Student: The starting design is a 76-residue minibinder: HKVYTREEKIEILEAALAELKIEYADYKEYYEQLKAFVDANGSLFGADRIYELLKTQVIWLEILIAMTKYLISELQ

Its target is a PqqD family protein from Eubacterium: MKEKKNYIDNIPRINDMKWEVLEDGIVEITVENTGFYNKVAQRLFKKPRYSFIKLDEYGSFVWQQIDGKKSIYEIGKELGNKHKGASDQLYERLSKYFGILERNKYIVFEK

Predicted starting complex, target first:
């Protein structure tokens, strides 16, 4: 028996990261540059300890929907309601985006 | 330990270099994937901002790799 797992059925949770919603509704994510090699770069080359990422309007909406309860599919439905005319391309783009977030450890998926 | 032999220093630096190269290859793979996303979709979801951060991390790893190789060459 073959089990087909659809990526958009995964339920994301924000990994242990600091973030805030700015006054214009834009999410700003704080990334701490940690670990031995980052500390060497910080000390010898003055690499910043923190980096800041301001998302766009749609990225900010998507980020705020990540709650460990809604699947990527459900987040896409809410995004599509906000962005009239959502299509299958939306879920392809969203899946790639979440894949990038997961690979960078900004999110983890619930089991 | 306070004092390392020349050979021990080389071993430590070569171990660090191997770890840096693994991390570099991993980050470069994600950099290429994210670059493809940004090329296709522009700034959608703020991906261009994540791309710039990852690009910066790749540059830092390149600097650290170069410095580690230099330190090894100085000991040989």
């Amino acid at each position: 028996m073959k089990e087909k797992k659809n990526y958009i059925d995964n339920i994301p949770r924000i990994n242990d990261m600091k973030w805030e919603v700015l006054e214009d509704g834009i999410v700003e994510i704080t990334v701490e540059n940690t670990g031995f090699y980052n500390k060497v770069a910080q000390r010898l080359f003055k690499k910043p300890r923190y980096s800041f990422i301001k998302l766009d309007e749609y990225g900010s909406f998507v980020w705020q929907q990540i709650d460990g309860k809604k699947s990527i599919y459900e987040i896409g439905k809410e995004l599509g309601n906000k962005h009239k005319g959502a299509s299958d391309q939306l879920y392809e783009r969203l899946s790639k985006y979440f894949g990038i977030l997961e690979r960078n450890k900004y999110i983890v998926f619930e089991k | 330990h306070k004092v390392y032999t020349r050979e021990e220093k080389i071993e430590i630096l070569e171990a660090a270099l191997a770890e840096l190269k693994i991390e570099y290859a991993d980050y470069k793979e994600y950099y290429e994937q994210l670059k493809a996303f940004v090329d296709a979709n522009g700034s959608l979801f703020g991906a261009d901002r994540i791309y710039e951060l990852l690009k910066t991390q790749v540059i830092w790893l390149e600097i650290l790799i170069a410095m580690t190789k230099y330190l090894i060459s100085e000991l040989q």

How does the binder sit on it?

Tutor: Every structure and binding outcome here is a computed prediction, not an experimental measurement. The binder presents two helices joined by a loop. In that loop, F45 lies among the target's Y58, G59, V62, L79, L94 and Y97. The first helix runs past target Y37, R103, I100 and R93, while the second meets target I53, K47, Y37, V40 and F45. Both chains have an F45, so keep them distinct. Each mutant is compared with the working design, meaning the best binder so far.

Student: What happens with A to E at position 16 and F to K at position 45?

Tutor: Binder A16 has no steady contact, while F45 adds backbone hydrogen bonds with target D56 and Y97 to its packing. The calculation strongly disfavors this mutant and cannot place it reliably. Putting a charge in a largely nonpolar pocket is a likely cause, though the two substitutions are not separated.

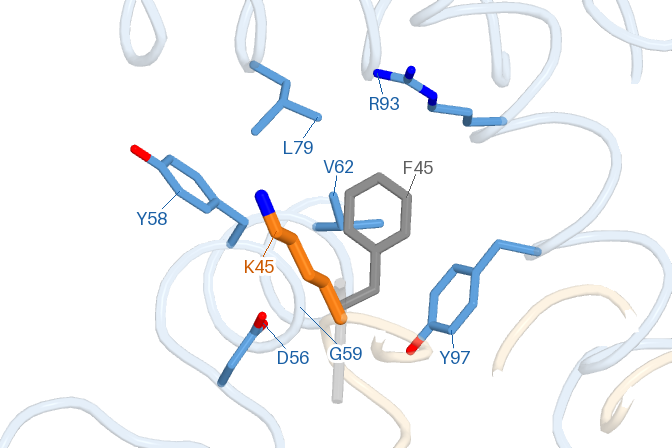
F to K at position 45, overlaid on the earlier pose near target D56, Y58 and Y97, with the old side chain gray, the new orange and target residues blue. Only one of the repeated predictions is pictured each time, with dashes for its possible hydrogen bonds; the text goes by what most predictions agree on, which may be fewer bonds.

Student: How about L to N at position 44 with W to D at position 60?

Tutor: Binder L44 rests against target R93, and W60 against target A41, F45 and K47. The prediction is about level, so neither is kept. N44 hydrogen bonds to target R93 and D60 forms a salt bridge with target K47, while binder N41 loses R93. New polar contacts may offset those lost.

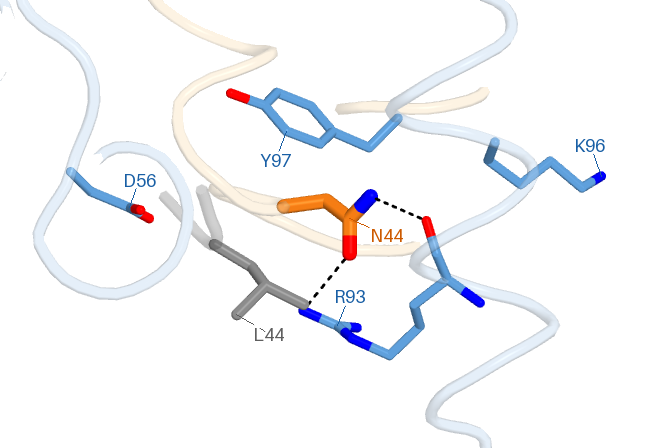
L to N at position 44, with target D56, R93, K96 and Y97.

Student: And K to E at position 69?

Tutor: Binder K69 has no lasting contact with the target. The calculation is indifferent, and lysine stays. Glutamate finds no partner either, which probably explains why reversing the charge matters so little.

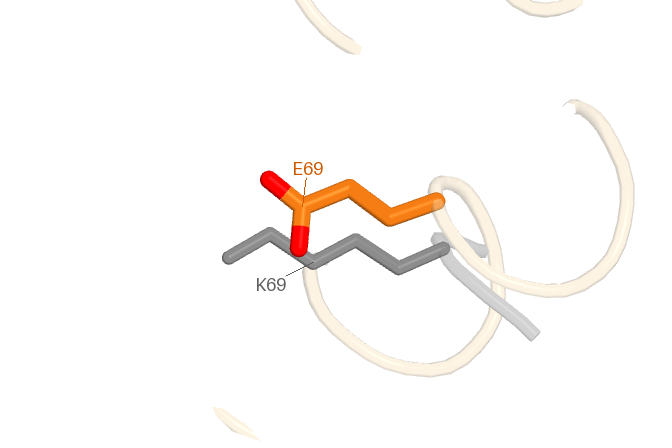
K to E at position 69, with no target residue near enough to draw.

Student: What does G to N at position 46 do?

Tutor: This loop glycine makes a backbone hydrogen bond to target D56. The substitution brings a large predicted loss and is dropped. No dependable bound arrangement emerges, so contacts cannot explain why. Asparagine may disturb the loop in this design, but that need not hold for every side chain.

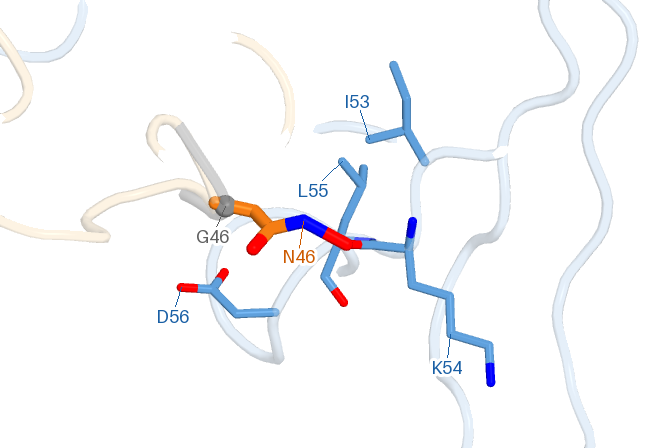
G to N at position 46, beside target I53, K54, L55 and D56.

Student: What about Q to D at position 57?

Tutor: Q57, on the binder's second helix, hydrogen bonds to target K47. This mutant is strongly favored by the calculation and becomes the working design. Aspartate forms a salt bridge with K47 and both touches and hydrogen bonds to target Y37. Binder E23 and W60 also gain contacts with Y37, although some packing elsewhere goes. A short, negative side chain seems well suited to engaging the lysine and tyrosine together.

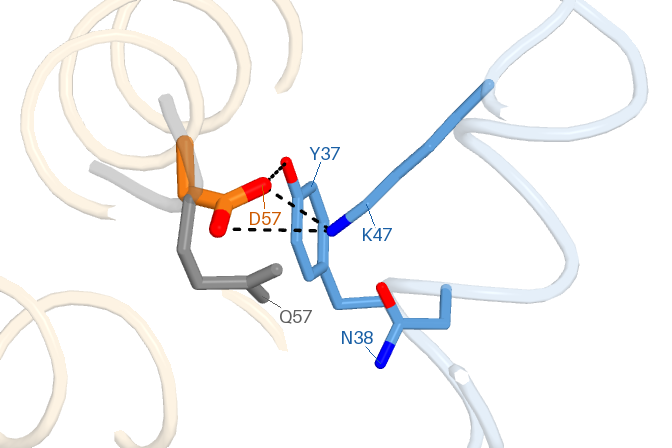
Q to D at position 57, with target Y37, N38 and K47.

Student: Then E to T at position 23 with F to W at position 45?

Tutor: Binder E23 touches target Y37 and hydrogen bonds to its backbone, while binder F45 occupies its pocket. There is little predicted change, and neither is adopted. T23 keeps only the packing. W45 retains much of the pocket and reaches target L90 and R93, but loses V62 and the bond to D56. The pocket apparently accepts a larger aromatic ring.

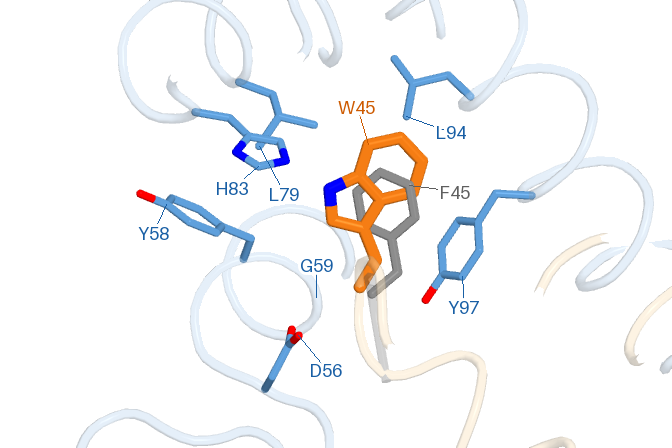
F to W at position 45, among target Y58, L79, L94 and Y97.

Student: What comes of Y to R at position 30 and W to L at position 60?

Tutor: Binder Y30 lies against target R103 and N104, bonding to the R103 backbone, and W60 touches target Y37, F45 and K47. The pair gives a predicted gain, and both carry forward. R30 hydrogen bonds to N104, and L60 keeps the two aromatic neighbors. R30 also brings positive charge near R103, but a new salt bridge from binder D26 to R103 may compensate. Neither substitution can be credited alone.

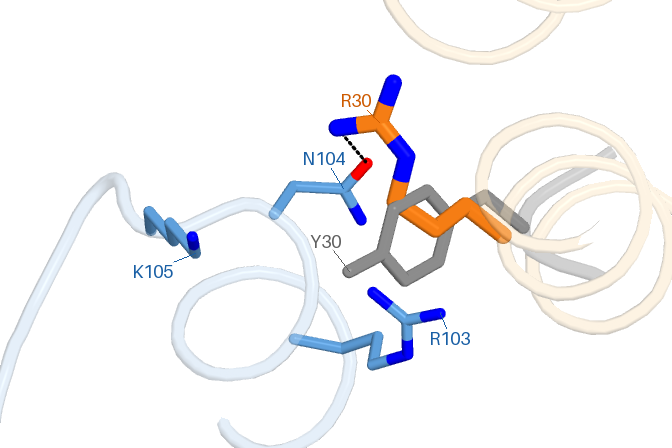
Y to R at position 30, near target R103, N104 and K105.

Student: How do L to Q at position 34 and F to Y at position 45 fare?

Tutor: Binder L34 touches target I100, and binder F45 fills the pocket. The calculation shows no clear preference, so the working design stands. Q34 still meets I100. Y45 keeps both backbone bonds and contacts target Y58, G59, L94 and Y97, though binder G46 loses its bond to target D56. Preserving the central aromatic packing may be enough.

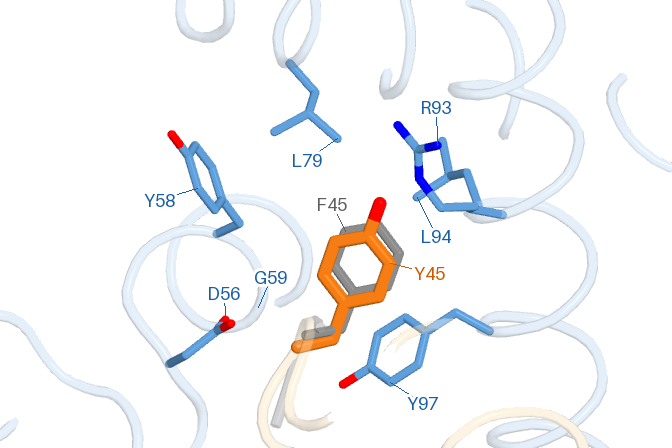
F to Y at position 45, among target D56, Y58, L94 and Y97.

Student: And E to I at position 23?

Tutor: The glutamate leans on target Y37 and bonds to its backbone. The predicted result is much the same, and E23 stays. Isoleucine touches Y37 without the hydrogen bond, suggesting that bond is dispensable.

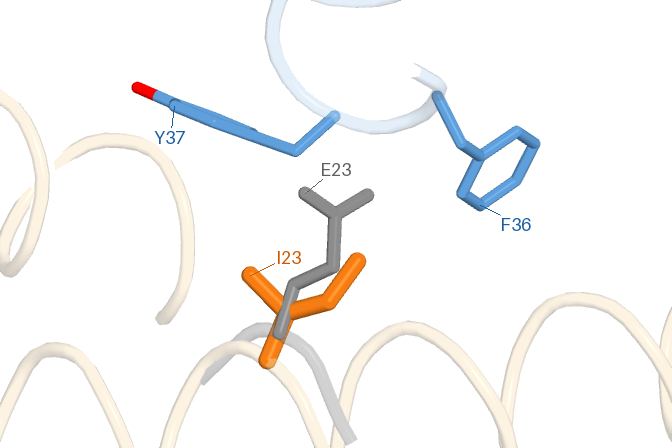
E to I at position 23, beside target F36 and Y37.

Student: What about E to G at position 29?

Tutor: Binder E29 forms a salt bridge with target R103. The substitution is neutral in the calculation and is not kept. Glycine only grazes R103. Perhaps the bridge adds little because binder D26 can pair with the same arginine.

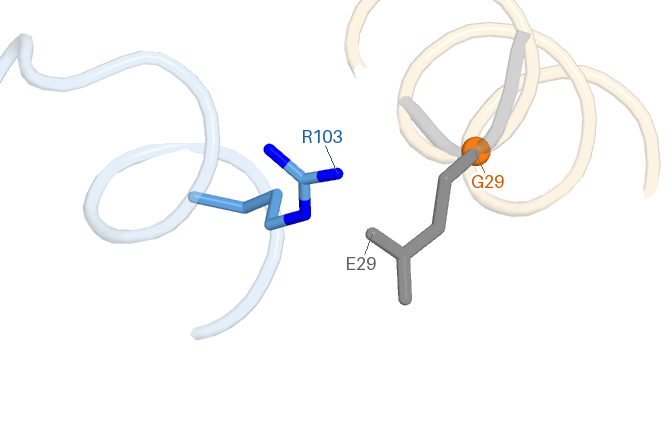
E to G at position 29, with target R103.

Student: What follows from D to S at position 57 with L to R at position 60?

Tutor: Binder D57 engages target Y37 and K47, and L60 lies against target Y37 and F45. This mutant is disfavored by the calculation and set aside. Serine hydrogen bonds to both Y37 and K47, but the salt bridge is gone, and R60 puts positive charge near K47. Poorer charge matching is a plausible cause, though either substitution could be responsible.

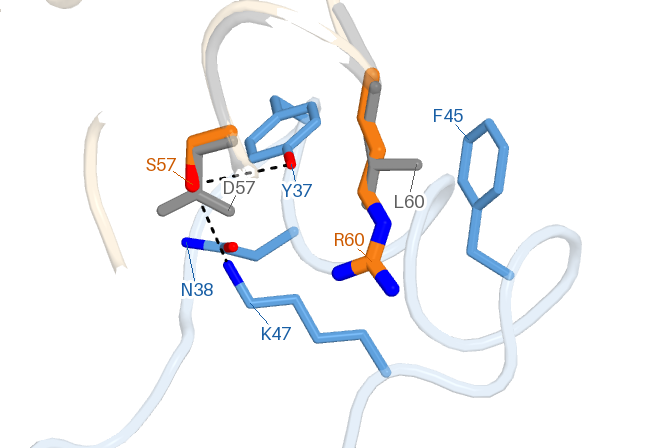
D to S at position 57 and L to R at position 60, with target Y37, F45 and K47.

Student: And F to V at position 37 with L to M at position 64?

Tutor: Binder F37 spans target R93, K96, Y97 and I100, while L64 meets target Y37, V40 and F45. The result is a predicted loss, so neither stays. M64 keeps the same partners, but V37 reaches only K96 and I100, and binder N41 loses R93. The smaller side chain at 37 is the likelier cause, although no mutant isolates it.

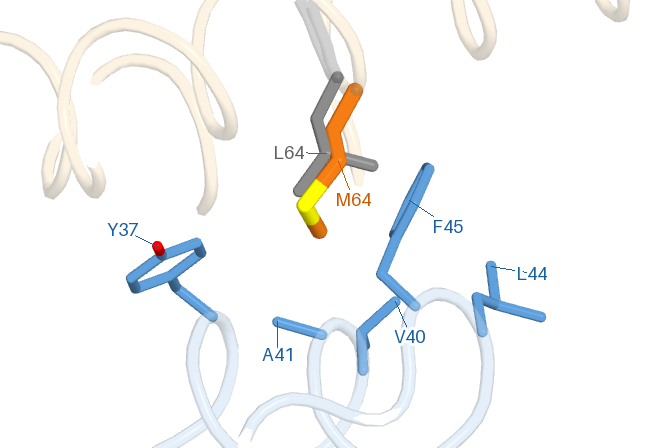
L to M at position 64, near target Y37, V40 and F45.

Student: How about G to K at position 46 with L to I at position 64?

Tutor: Binder G46 has its backbone bond to target D56, and L64 sits against target Y37, V40 and F45. The prediction hardly moves, and the pair is not adopted. K46 keeps that bond and also rests against D56, while I64 retains leucine's partners. Glycine is therefore not essential here. Lysine may suit the acidic neighbor better than asparagine, though the surrounding binder differs too.

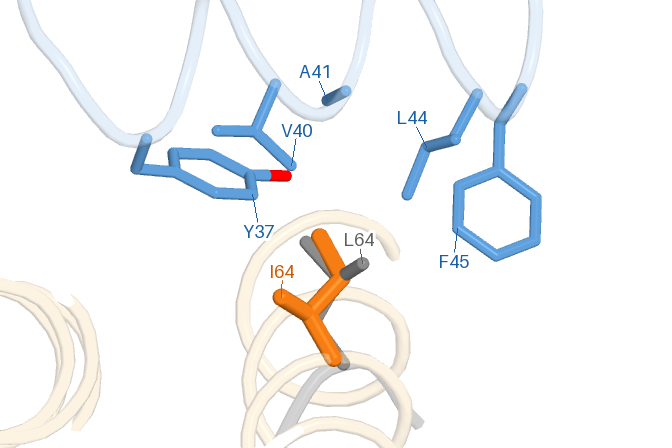
L to I at position 64, near target Y37, V40 and F45.

Student: What does R to Y at position 49 do?

Tutor: Binder R49 touches target I53 and hydrogen bonds to the backbone of target K54. The calculation rates the two designs alike, so arginine remains. Tyrosine loses the bond but still covers I53, which may be sufficient along this strand.

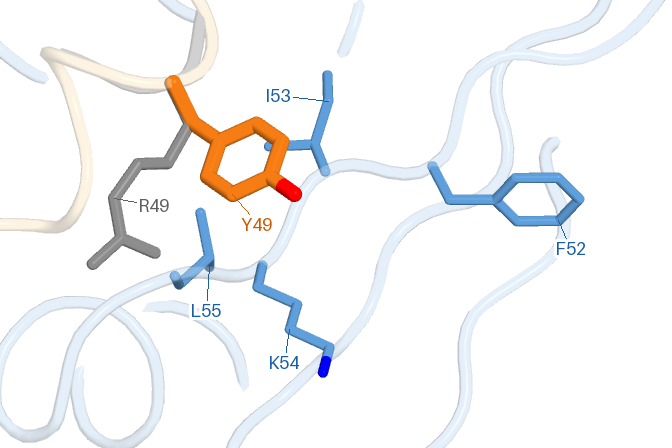
R to Y at position 49, along target F52, I53, K54 and L55.

Student: And N to Q at position 41 with L to V at position 53?

Tutor: Binder N41 touches and hydrogen bonds to target R93, and L53 lies on target S51 and I53. No clear gain or loss is predicted, and neither is kept. Q41 preserves the R93 contacts, while V53 merely brushes S51. Either amide apparently serves, and the packing at 53 may contribute little.

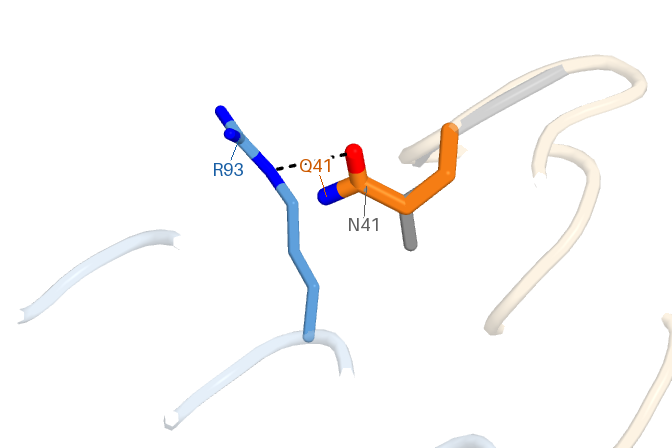
N to Q at position 41, beside target R93.

Student: What happens with I to W at position 63?

Tutor: Binder I63 touches the target's F45. The computed outcome is essentially unchanged, and isoleucine stays. Tryptophan makes no stable contact despite its size, suggesting that this position is peripheral.

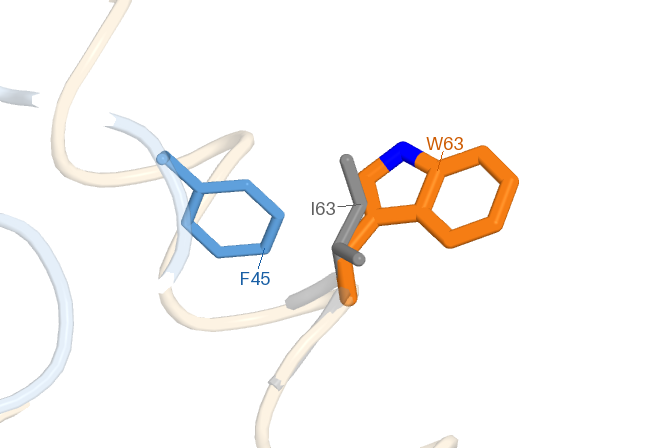
I to W at position 63, with target F45.

Student: And L to F at position 20 with E to G at position 29?

Tutor: Binder L20 meets target F36 and Y37, and E29 pairs with target R103. The mutant comes out about even in the calculation and is not retained. F20 keeps F36 and trades Y37 for target V40, while G29 scarcely reaches R103. One nonpolar contact probably stands in for another.

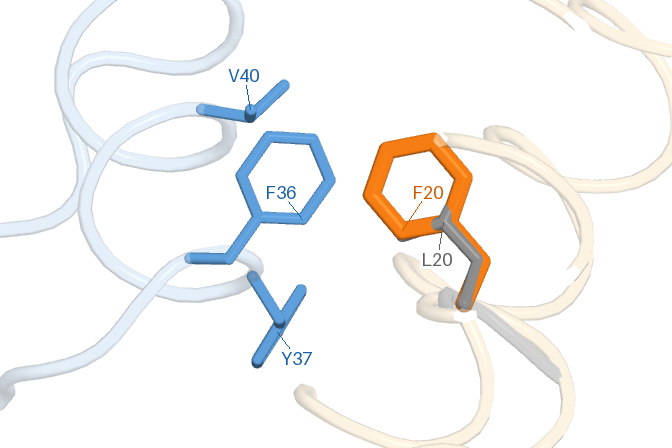
L to F at position 20, near target F36, Y37 and V40.

Student: Which design ranks highest overall?

Tutor: The one combining Q to D at position 57, Y to R at position 30 and W to L at position 60. It shows a large predicted gain over the start, with a confidently modelled interface. Its sequence is: HKVYTREEKIEILEAALAELKIEYADYKERYEQLKAFVDANGSLFGADRIYELLKTDVILLEILIAMTKYLISELQ

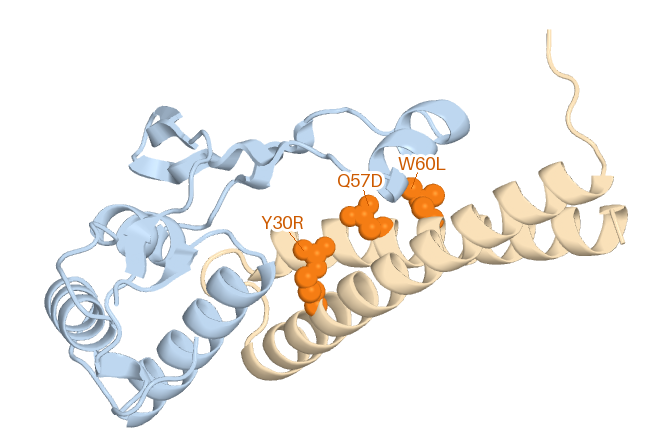
The whole final complex, with the target pale blue, the binder pale orange and side chains that differ from the start as orange spheres.

Student: So what does this target want from a binder?

Tutor: The predictions most clearly favor aspartate at binder position 57, engaging target K47 and Y37. They also favor an aromatic ring at 45 for the pocket around target Y58 and Y97, and probably a large ring at 37 across target R93 to I100. Arginine at 30 and leucine at 60 are favored as a pair. At 64, leucine or isoleucine suits the nonpolar patch of target Y37, V40 and F45. Binder positions 23, 29, 49, 63 and 69 tolerate the substitutions tried.

The predictions argue against asparagine at 46. With less certainty, because these substitutions come in pairs, they also argue against lysine at 45, a small side chain at 37, and removing the negative charge at 57 while placing a positive one at 60, beside target K47.